# Redesigning a minibinder against an HsdR N-terminal domain protein

The target was a type I restriction enzyme HsdR N-terminal domain-containing protein from a Calditrichota bacterium.

Target sequence: MPELSIPIYDFKFDTTSGKPRIFDRLRRKYVALTPEEWVRQNFVQYLVQVLDYPRGLMQIEASITVYNFSRRCDAVLFDRSLQPRMIIECKAPDVTLNERTFEQIAVYNAALKARYLTVTNGRTHYCCRIDYDNQTYKFLPAIPQYNDLEI

Starting binder: MKKEERFEKNVSIILKLLFKYAELLEEAEEEGDEEKAKKLFEEFVKELRSLAEKLIKEREEEE

Co-folded model of the target and the binder:
């Protein structure tokens, strides 16, 4: 697997079935190990362990429904009212992040109004803070520490 | 224009579309018009996809 720009975390693996699987600590089950899943698992652990994102407010493959349209988001940070605060899209490391990646994460946000949109391929990360009231936005120089996230 | 500046400029164009539809959806919800809100969201999805494809094509042609 290509090197990631974030730390690689220790995981449990299951290689007995011919398709490698990785243990997801949040979902508490083994899932198929793909390059994209590798990014998702390490990126979520980076958020939790380094940036202090609360594990109990993080969900991998969260189902989000808007006007009867459903989408699974790769990862979501919820606020204490269970509303999405950051929506995260993960791609495999060799996938270039582009406007389609951002479209995928932004499509439901017209209704959800999550304040942070994050896209990553484990090597490059973009995090955008959005102010819906003032219709402004800012690309952040780094993914924020949890305590620096705005309400 | 540098690649990073171009990508961020393109994202700003996408966000302007998002802000437009966020306002339209909020207005429809305040009116209690669920069918209007649903139709507006469907339009947003189509326009957003088309916009993203156009922006990628234009950026790739410059590169």
């Amino acid at each position: 697997m290509p090197e990631l720009s974030i730390p690689i975390y220790d995981f449990k693996f299951d290689t007995t079935s011919g398709k490698p699987r990785i243990f997801d600590r949040l979902r508490r089950k083994y899932v198929a190990l793909t390059p994209e899943e590798w990014v998702r698992q390490n990126f979520v652990q980076y958020l939790v362990q380094v940036l202090d994102y609360p594990r109990g407010l993080m969900q991998i493959e969260a189902s989000i429904t808007v006007y009867n349209f459903s989408r699974r988001c790769d990862a979501v940070l919820f606020d204490r009212s269970l509303q999405p605060r950051m929506i995260i899209e993960c791609k495999a490391p060799d996938v270039t992040l582009n406007e389609r990646t951002f479209e995928q994460i932004a499509v439901y946000n017209a209704a959800l109004k999550a304040r942070y949109l994050t896209v990553t391929n484990g090597r490059t990360h973009y995090c955008c803070r959005i102010d819906y009231d003032n219709q402004t936005y800012k690309f952040l120089p780094a993914i924020p520490q949890y305590n620096d996230l705005e309400i | 224009m540098k690649k990073e500046e171009r990508f961020e400029k393109n994202v700003s164009i996408i966000l302007k579309l998002l802000f437009k539809y966020a306002e339209l959806l909020e207005e429809a919800e305040e009116e209690g018009d669920e069918e209007k809100a649903k139709k507006l969201f469907e339009e947003f999805v189509k326009e957003l996809r088309s916009l993203a494809e156009k922006l990628i094509k234009e950026r790739e042609e410059e590169e």

Every structure and binding outcome here is a computed prediction, not a measurement.

## 1. Phe41→Tyr and Leu55→Ala

When Phe41→Tyr and Leu55→Ala entered the template (the best binder so far), predicted binding declined sharply. Phe41 had nestled among the target's Val66, Tyr67, Phe69, Val107 and Tyr108. Tyrosine gained hydrogen bonds to the target's Arg71 and Val107 backbone but lost Tyr108, while Ala55 still touched the target's Glu99. A hydroxyl may suit this largely nonpolar patch poorly, though either replacement could have been responsible.

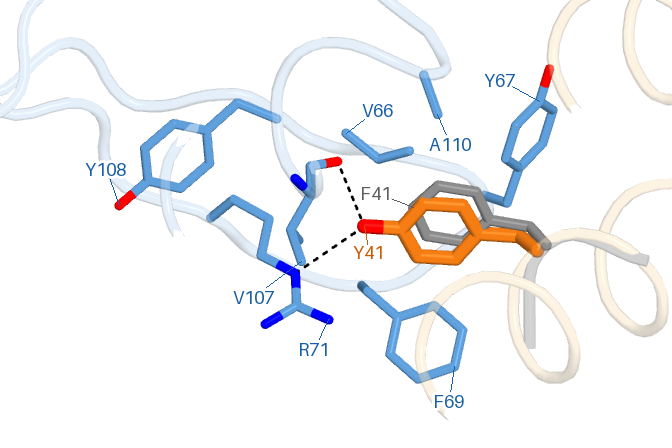
Phe41→Tyr near the target's Tyr67, Arg71 and Val107, with the old side chain gray, the new one orange and target residues blue. These views use one predicted model apiece and draw its polar contacts as dashes; the text goes by what most predictions agree on, which may be fewer bonds.

## 2. Glu23→Lys and Phe44→Tyr

Glu23→Lys with Phe44→Tyr was likely a wash. Lys23 gave up glutamate's hydrogen bond to the target's Gln135. Tyr44 preserved the ring's contacts with the target's Val107 and Ala110 and added a hydrogen bond to the Ala106 backbone. The changes may have cancelled, or each mattered little.

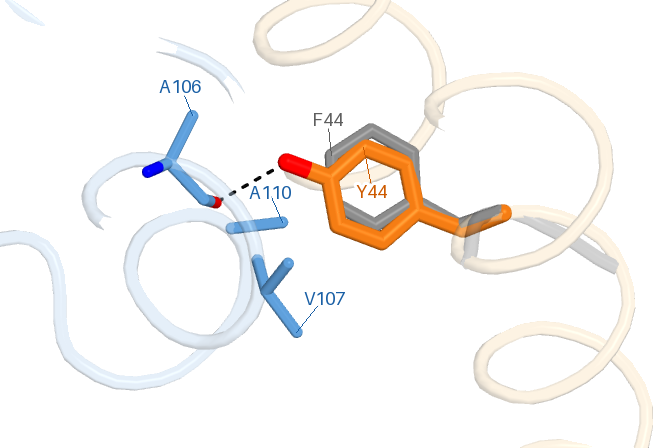
Phe44→Tyr beside the target's Ala106, Val107 and Ala110.

## 3. Val11→Asp and Ala52→His

In the Val11→Asp, Ala52→His variant, predicted recognition of the target was far poorer, and no reliable bound arrangement emerged. Val11 had rested against the target's Phe102 and Phe139, where burying a charge would be costly. Ala52 had sat close to the target's Glu99 and Glu103, possibly leaving too little room for histidine.

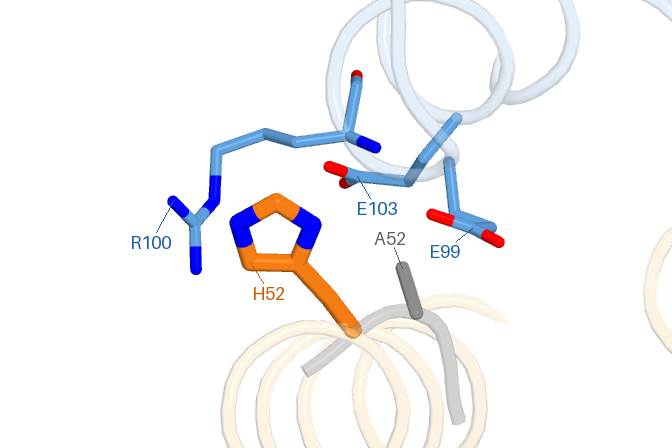
Ala52→His overlaid on the template's pose, by the target's Glu99, Arg100 and Glu103.

## 4. Leu25→Gly and Glu29→Lys

After Leu25→Gly and Glu29→Lys, the binder was predicted to hold on about as tightly as the template. Gly25 lost leucine's contacts with the target's Tyr67 and Ala110, and Lys29 dropped the hydrogen bond to that tyrosine. This end of the first helix apparently contributed little.

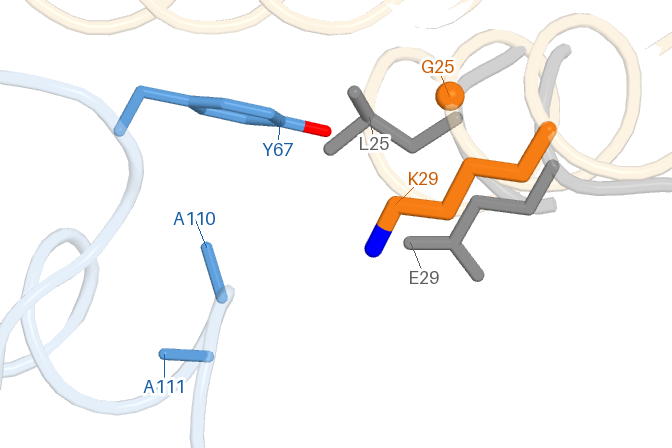
Leu25→Gly and Glu29→Lys near the target's Tyr67, Ala110 and Ala111.

## 5. Phe7→Asp and Phe19→Ser

Relative to the template, Phe7→Asp with Phe19→Ser greatly weakened the modelled association, leaving the binder's placement uncertain. Phe7 had covered the target's Asn98, Glu99 and Tyr126, while Phe19 had lain against its Ile130, Tyr132, Gln135 and Thr136. Both rings disappeared together, and Asp7 may also have been repelled by the target's Glu99.

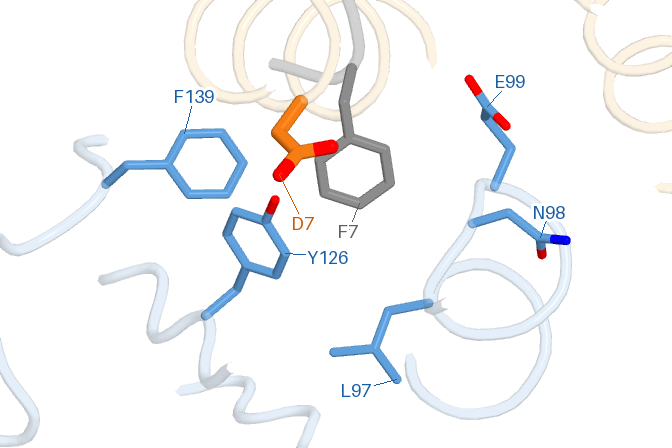
Phe7→Asp overlaid on the template's pose, near the target's Asn98, Glu99 and Tyr126.

## 6. Glu4→Ala and Arg59→His

With Glu4→Ala and Arg59→His introduced, predicted binding declined. Position 4 only grazed the target's Tyr126 before and after. Arg59, however, had formed a salt bridge with the target's Glu99, which the shorter, mostly uncharged histidine scarcely reached. That loss was the likelier cause.

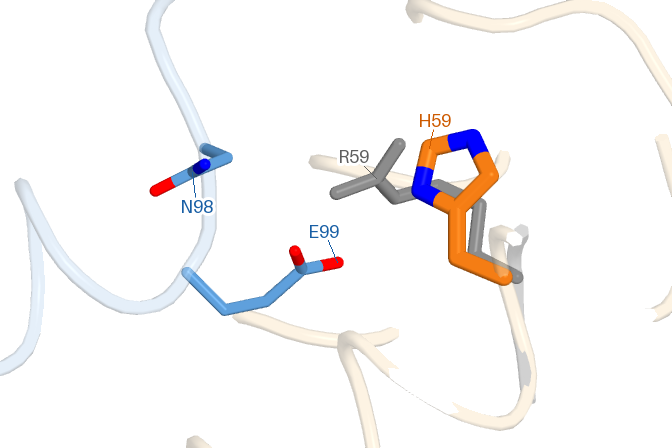
Arg59→His beside the target's Asn98 and Glu99.

## 7. Glu8→Phe and Glu42→Tyr

Glu8→Phe with Glu42→Tyr probably made no real difference. Phe8 kept glutamate's contact with the target's Phe139 and also reached Tyr126, while Tyr42 lost touch with the target's Phe69. Adding rings beside the target's aromatics brought no predicted net gain.

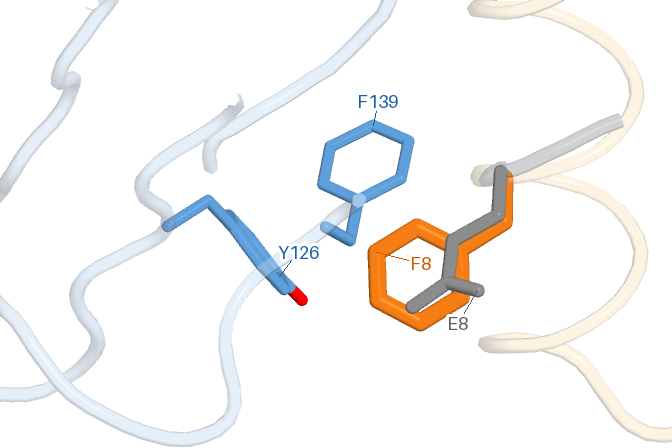
Glu8→Phe next to the target's Tyr126 and Phe139.

## 8. Glu8→Lys and Ala52→Val

The Glu8→Lys, Ala52→Val variant was predicted to recognize the target better, and it became the template. Lys8 extended its position's reach from the target's Phe139 to Tyr126, and a positive charge can interact favorably with such rings. Val52 retained the target's Glu99 and Glu103 and added Arg100, plausibly filling a small gap. Neither replacement was tested alone.

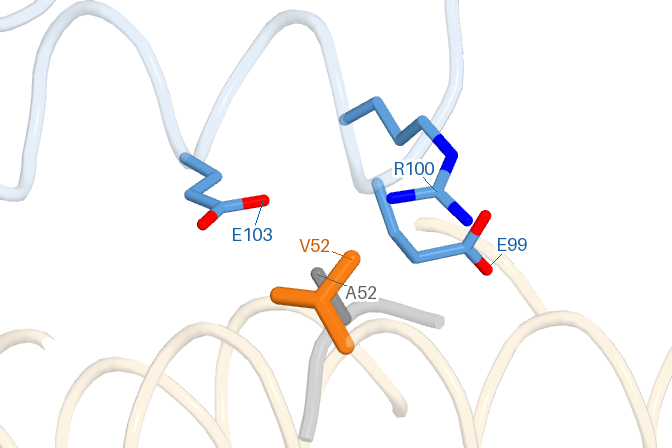
Ala52→Val against the target's Glu99, Arg100 and Glu103.

## 9. Val11→Ile and Leu18→Met

After Val11→Ile and Leu18→Met, the modelled grip on the target stayed about the same. Ile11 kept the target's Phe102 and Phe139 and picked up Glu99. Met18 touched the same target residues as leucine: Ala106, Asn109, Ala110 and Tyr132. Both sites seemed to accept similar hydrophobic side chains.

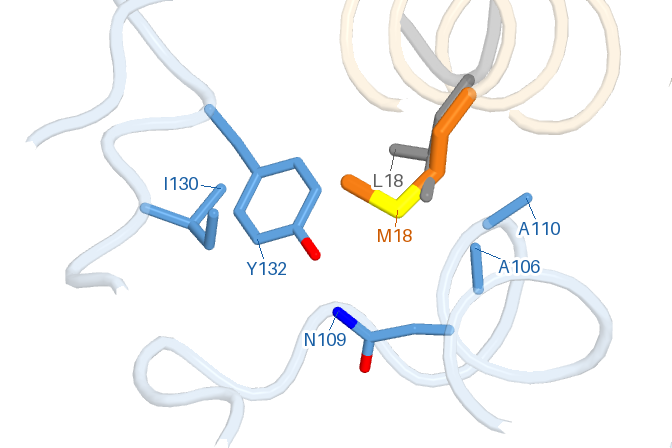
Leu18→Met among the target's Ala106, Asn109, Ala110 and Tyr132.

## 10. Val11→Ile and Lys16→Asn

Compared with the template, Val11→Ile with Lys16→Asn left the predicted association essentially unaltered. Ile11 again added the target's Glu99 to its contacts, and neither residue at position 16 engaged the target consistently. This strengthened the case that valine and isoleucine were interchangeable at position 11.

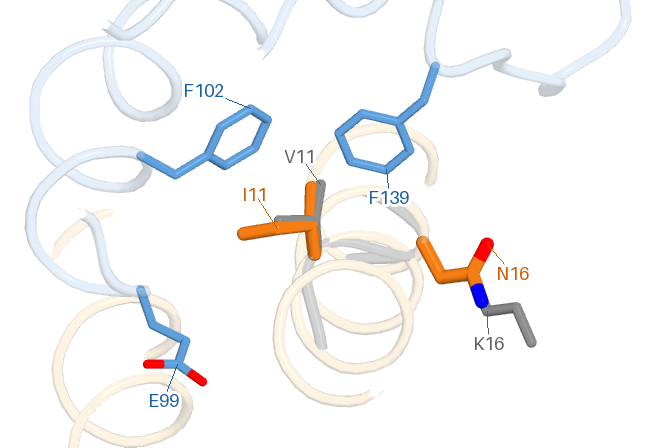
Val11→Ile and Lys16→Asn, with the target's Glu99, Phe102 and Phe139.

## 11. Phe7→Arg and Lys8→Phe

When Phe7→Arg and Lys8→Phe were introduced, computed binding fell. Arg7 merely brushed the target's Thr96, Leu97 and Glu99, abandoning the ring's packing against Asn98 and Tyr126. Phe8 touched the same target aromatics as lysine. With both charges now tried at position 7, the site appeared to prefer a ring, although losing Lys8 may also have hurt.

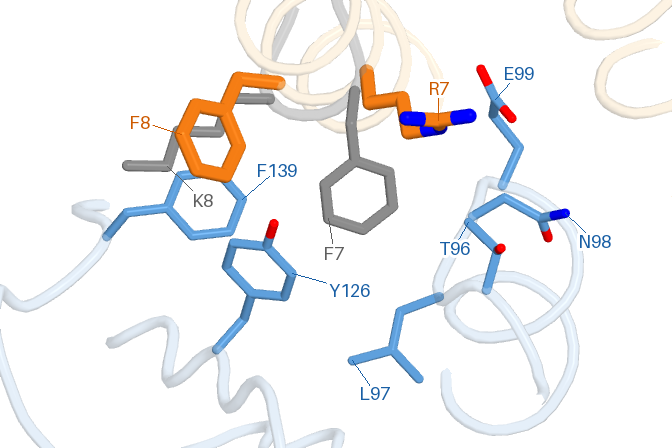
Phe7→Arg and Lys8→Phe near the target's Leu97, Glu99, Tyr126 and Phe139.

## 12. Phe44→Ile and Glu53→Gln

Phe44→Ile with Glu53→Gln was likely a setback. Isoleucine hardly reached the target's Val107 and Ala110, which phenylalanine had covered. Position 53 was only marginally in touch with the target's Arg100 in either design, so the shorter side chain at 44 was the more plausible cause.

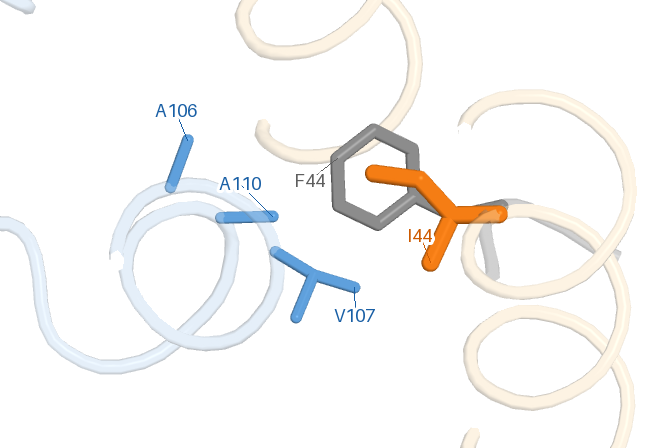
Phe44→Ile facing the target's Ala106, Val107 and Ala110.

## 13. Phe19→Gly and Phe41→Trp

In the Phe19→Gly, Phe41→Trp variant, predicted recognition was better, making this the new template. Trp41 kept the target's Val66, Tyr67 and Val107, trading Phe69 and Tyr108 for Ala110. Its broad ring may have fitted this hydrophobic surface well.

Gly19 shed most of phenylalanine's contacts, yet the binder's Leu15 newly met the target's Cys128, and Lys16 met the target's Tyr137. Removing bulk perhaps let the helix settle differently, though the credit could not be divided. In hindsight, Asp7 looked the likelier problem in round 5.

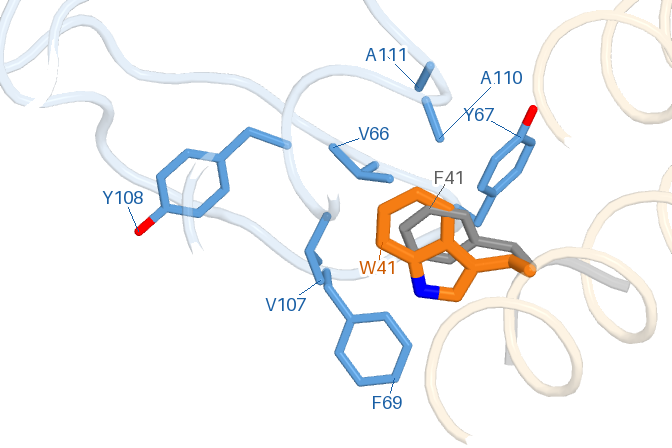
Phe41→Trp among the target's Val66, Tyr67, Val107 and Ala110.

## 14. Gly19→Leu and Phe44→His

After Gly19→Leu and Phe44→His, the binder was expected to hold the target more loosely than the template did. Leu19 restored packing against the target's Ile130, Tyr132, Gln135 and Thr136 and also engaged Tyr137. His44 kept the target's Ala110 but lost Ala106. Refilling position 19 either did not help or was outweighed by the smaller, more polar ring at 44.

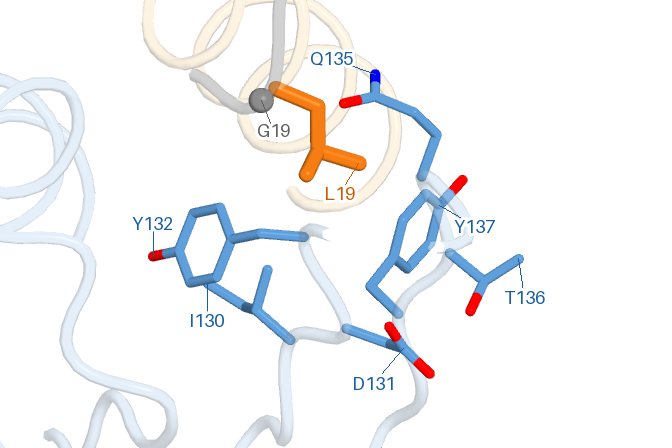
Gly19→Leu beside the target's Ile130, Tyr132, Gln135 and Tyr137.

## 15. Phe44→His and Leu48→Thr

Relative to the template, Phe44→His with Leu48→Thr weakened the predicted association. His44 exchanged the target's Ala106 for Val107 and kept Ala110, while Thr48 retained the target's Glu103 and added Val107. The contacts alone did not explain the decline. Both replacements brought polarity to a largely nonpolar helix face, and His44 had now featured in two setbacks.

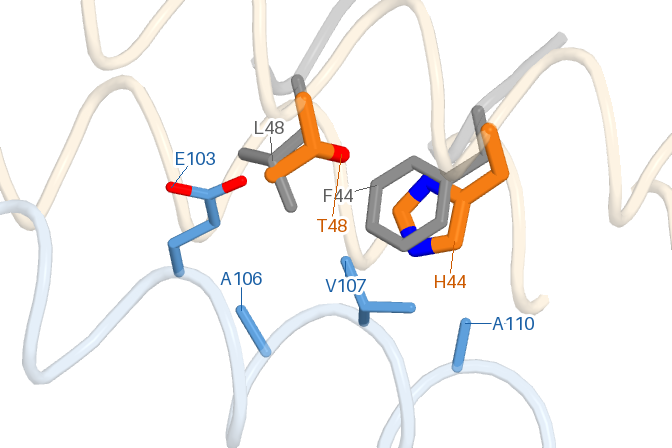
Phe44→His and Leu48→Thr along the target's Glu103, Ala106, Val107 and Ala110.

## 16. Glu4→Asn and Glu29→Ala

With Glu4→Asn and Glu29→Ala introduced, predicted binding held steady. Asn4, like glutamate, only skimmed the target's Tyr126. Ala29 lost its position's hydrogen bond and packing with the target's Tyr67, while the binder's Glu26 gained a salt bridge to the target's Lys113. As in round 4, Glu29 seemed dispensable.

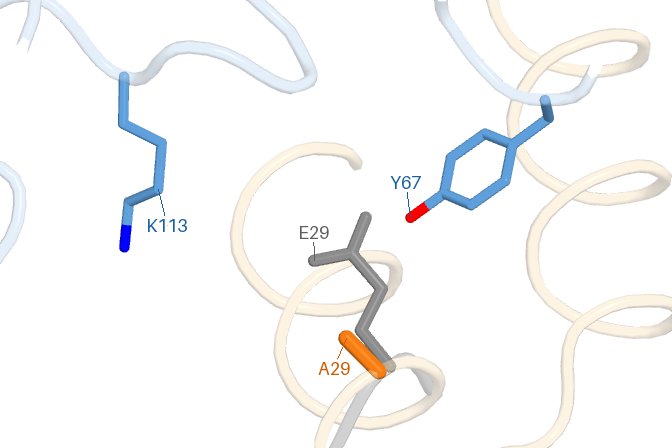
Glu29→Ala, with the target's Tyr67 and Lys113.

## The final design

The best design came from round 13 and carried Glu8→Lys, Phe19→Gly, Phe41→Trp and Ala52→Val. It was predicted to bind better than the starting binder, with a confidently modelled interface.

Final binder: MKKEERFKKNVSIILKLLGKYAELLEEAEEEGDEEKAKKLWEEFVKELRSLVEKLIKEREEEE

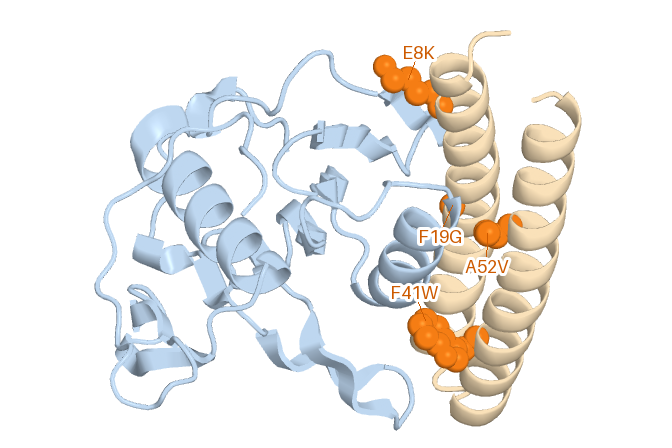
The final complex, with the target pale blue, the binder pale orange and side chains that differ from the start as orange spheres.

## What this target wants

Because replacements came in pairs, these preferences are inferences. On the binder's first helix, the predictions favor Phe7 against the target's Tyr126, with Lys8 beside it. They favor valine or isoleucine at 11, facing the target's Phe102 and Phe139, and leucine or methionine at 18. Position 19 needs no bulk, at least alongside Trp41.

On the second helix, they favor Trp41 against the target's Val66, Tyr67 and Val107, and phenylalanine or tyrosine at 44 over its Ala110. Leu48, a compact Val52 and Arg59, paired with the target's Glu99, complete that face. Binder positions 4, 16, 23, 25, 29 and 42 appear more forgiving.

The predictions argue against charges at 7, aspartate at 11, histidine or isoleucine at 44 and losing the salt bridge at 59, and more tentatively against Tyr41, Thr48 and His52. Extra hydrogen bonds did not reliably help, and the models mainly favor well-fitted hydrophobic side chains.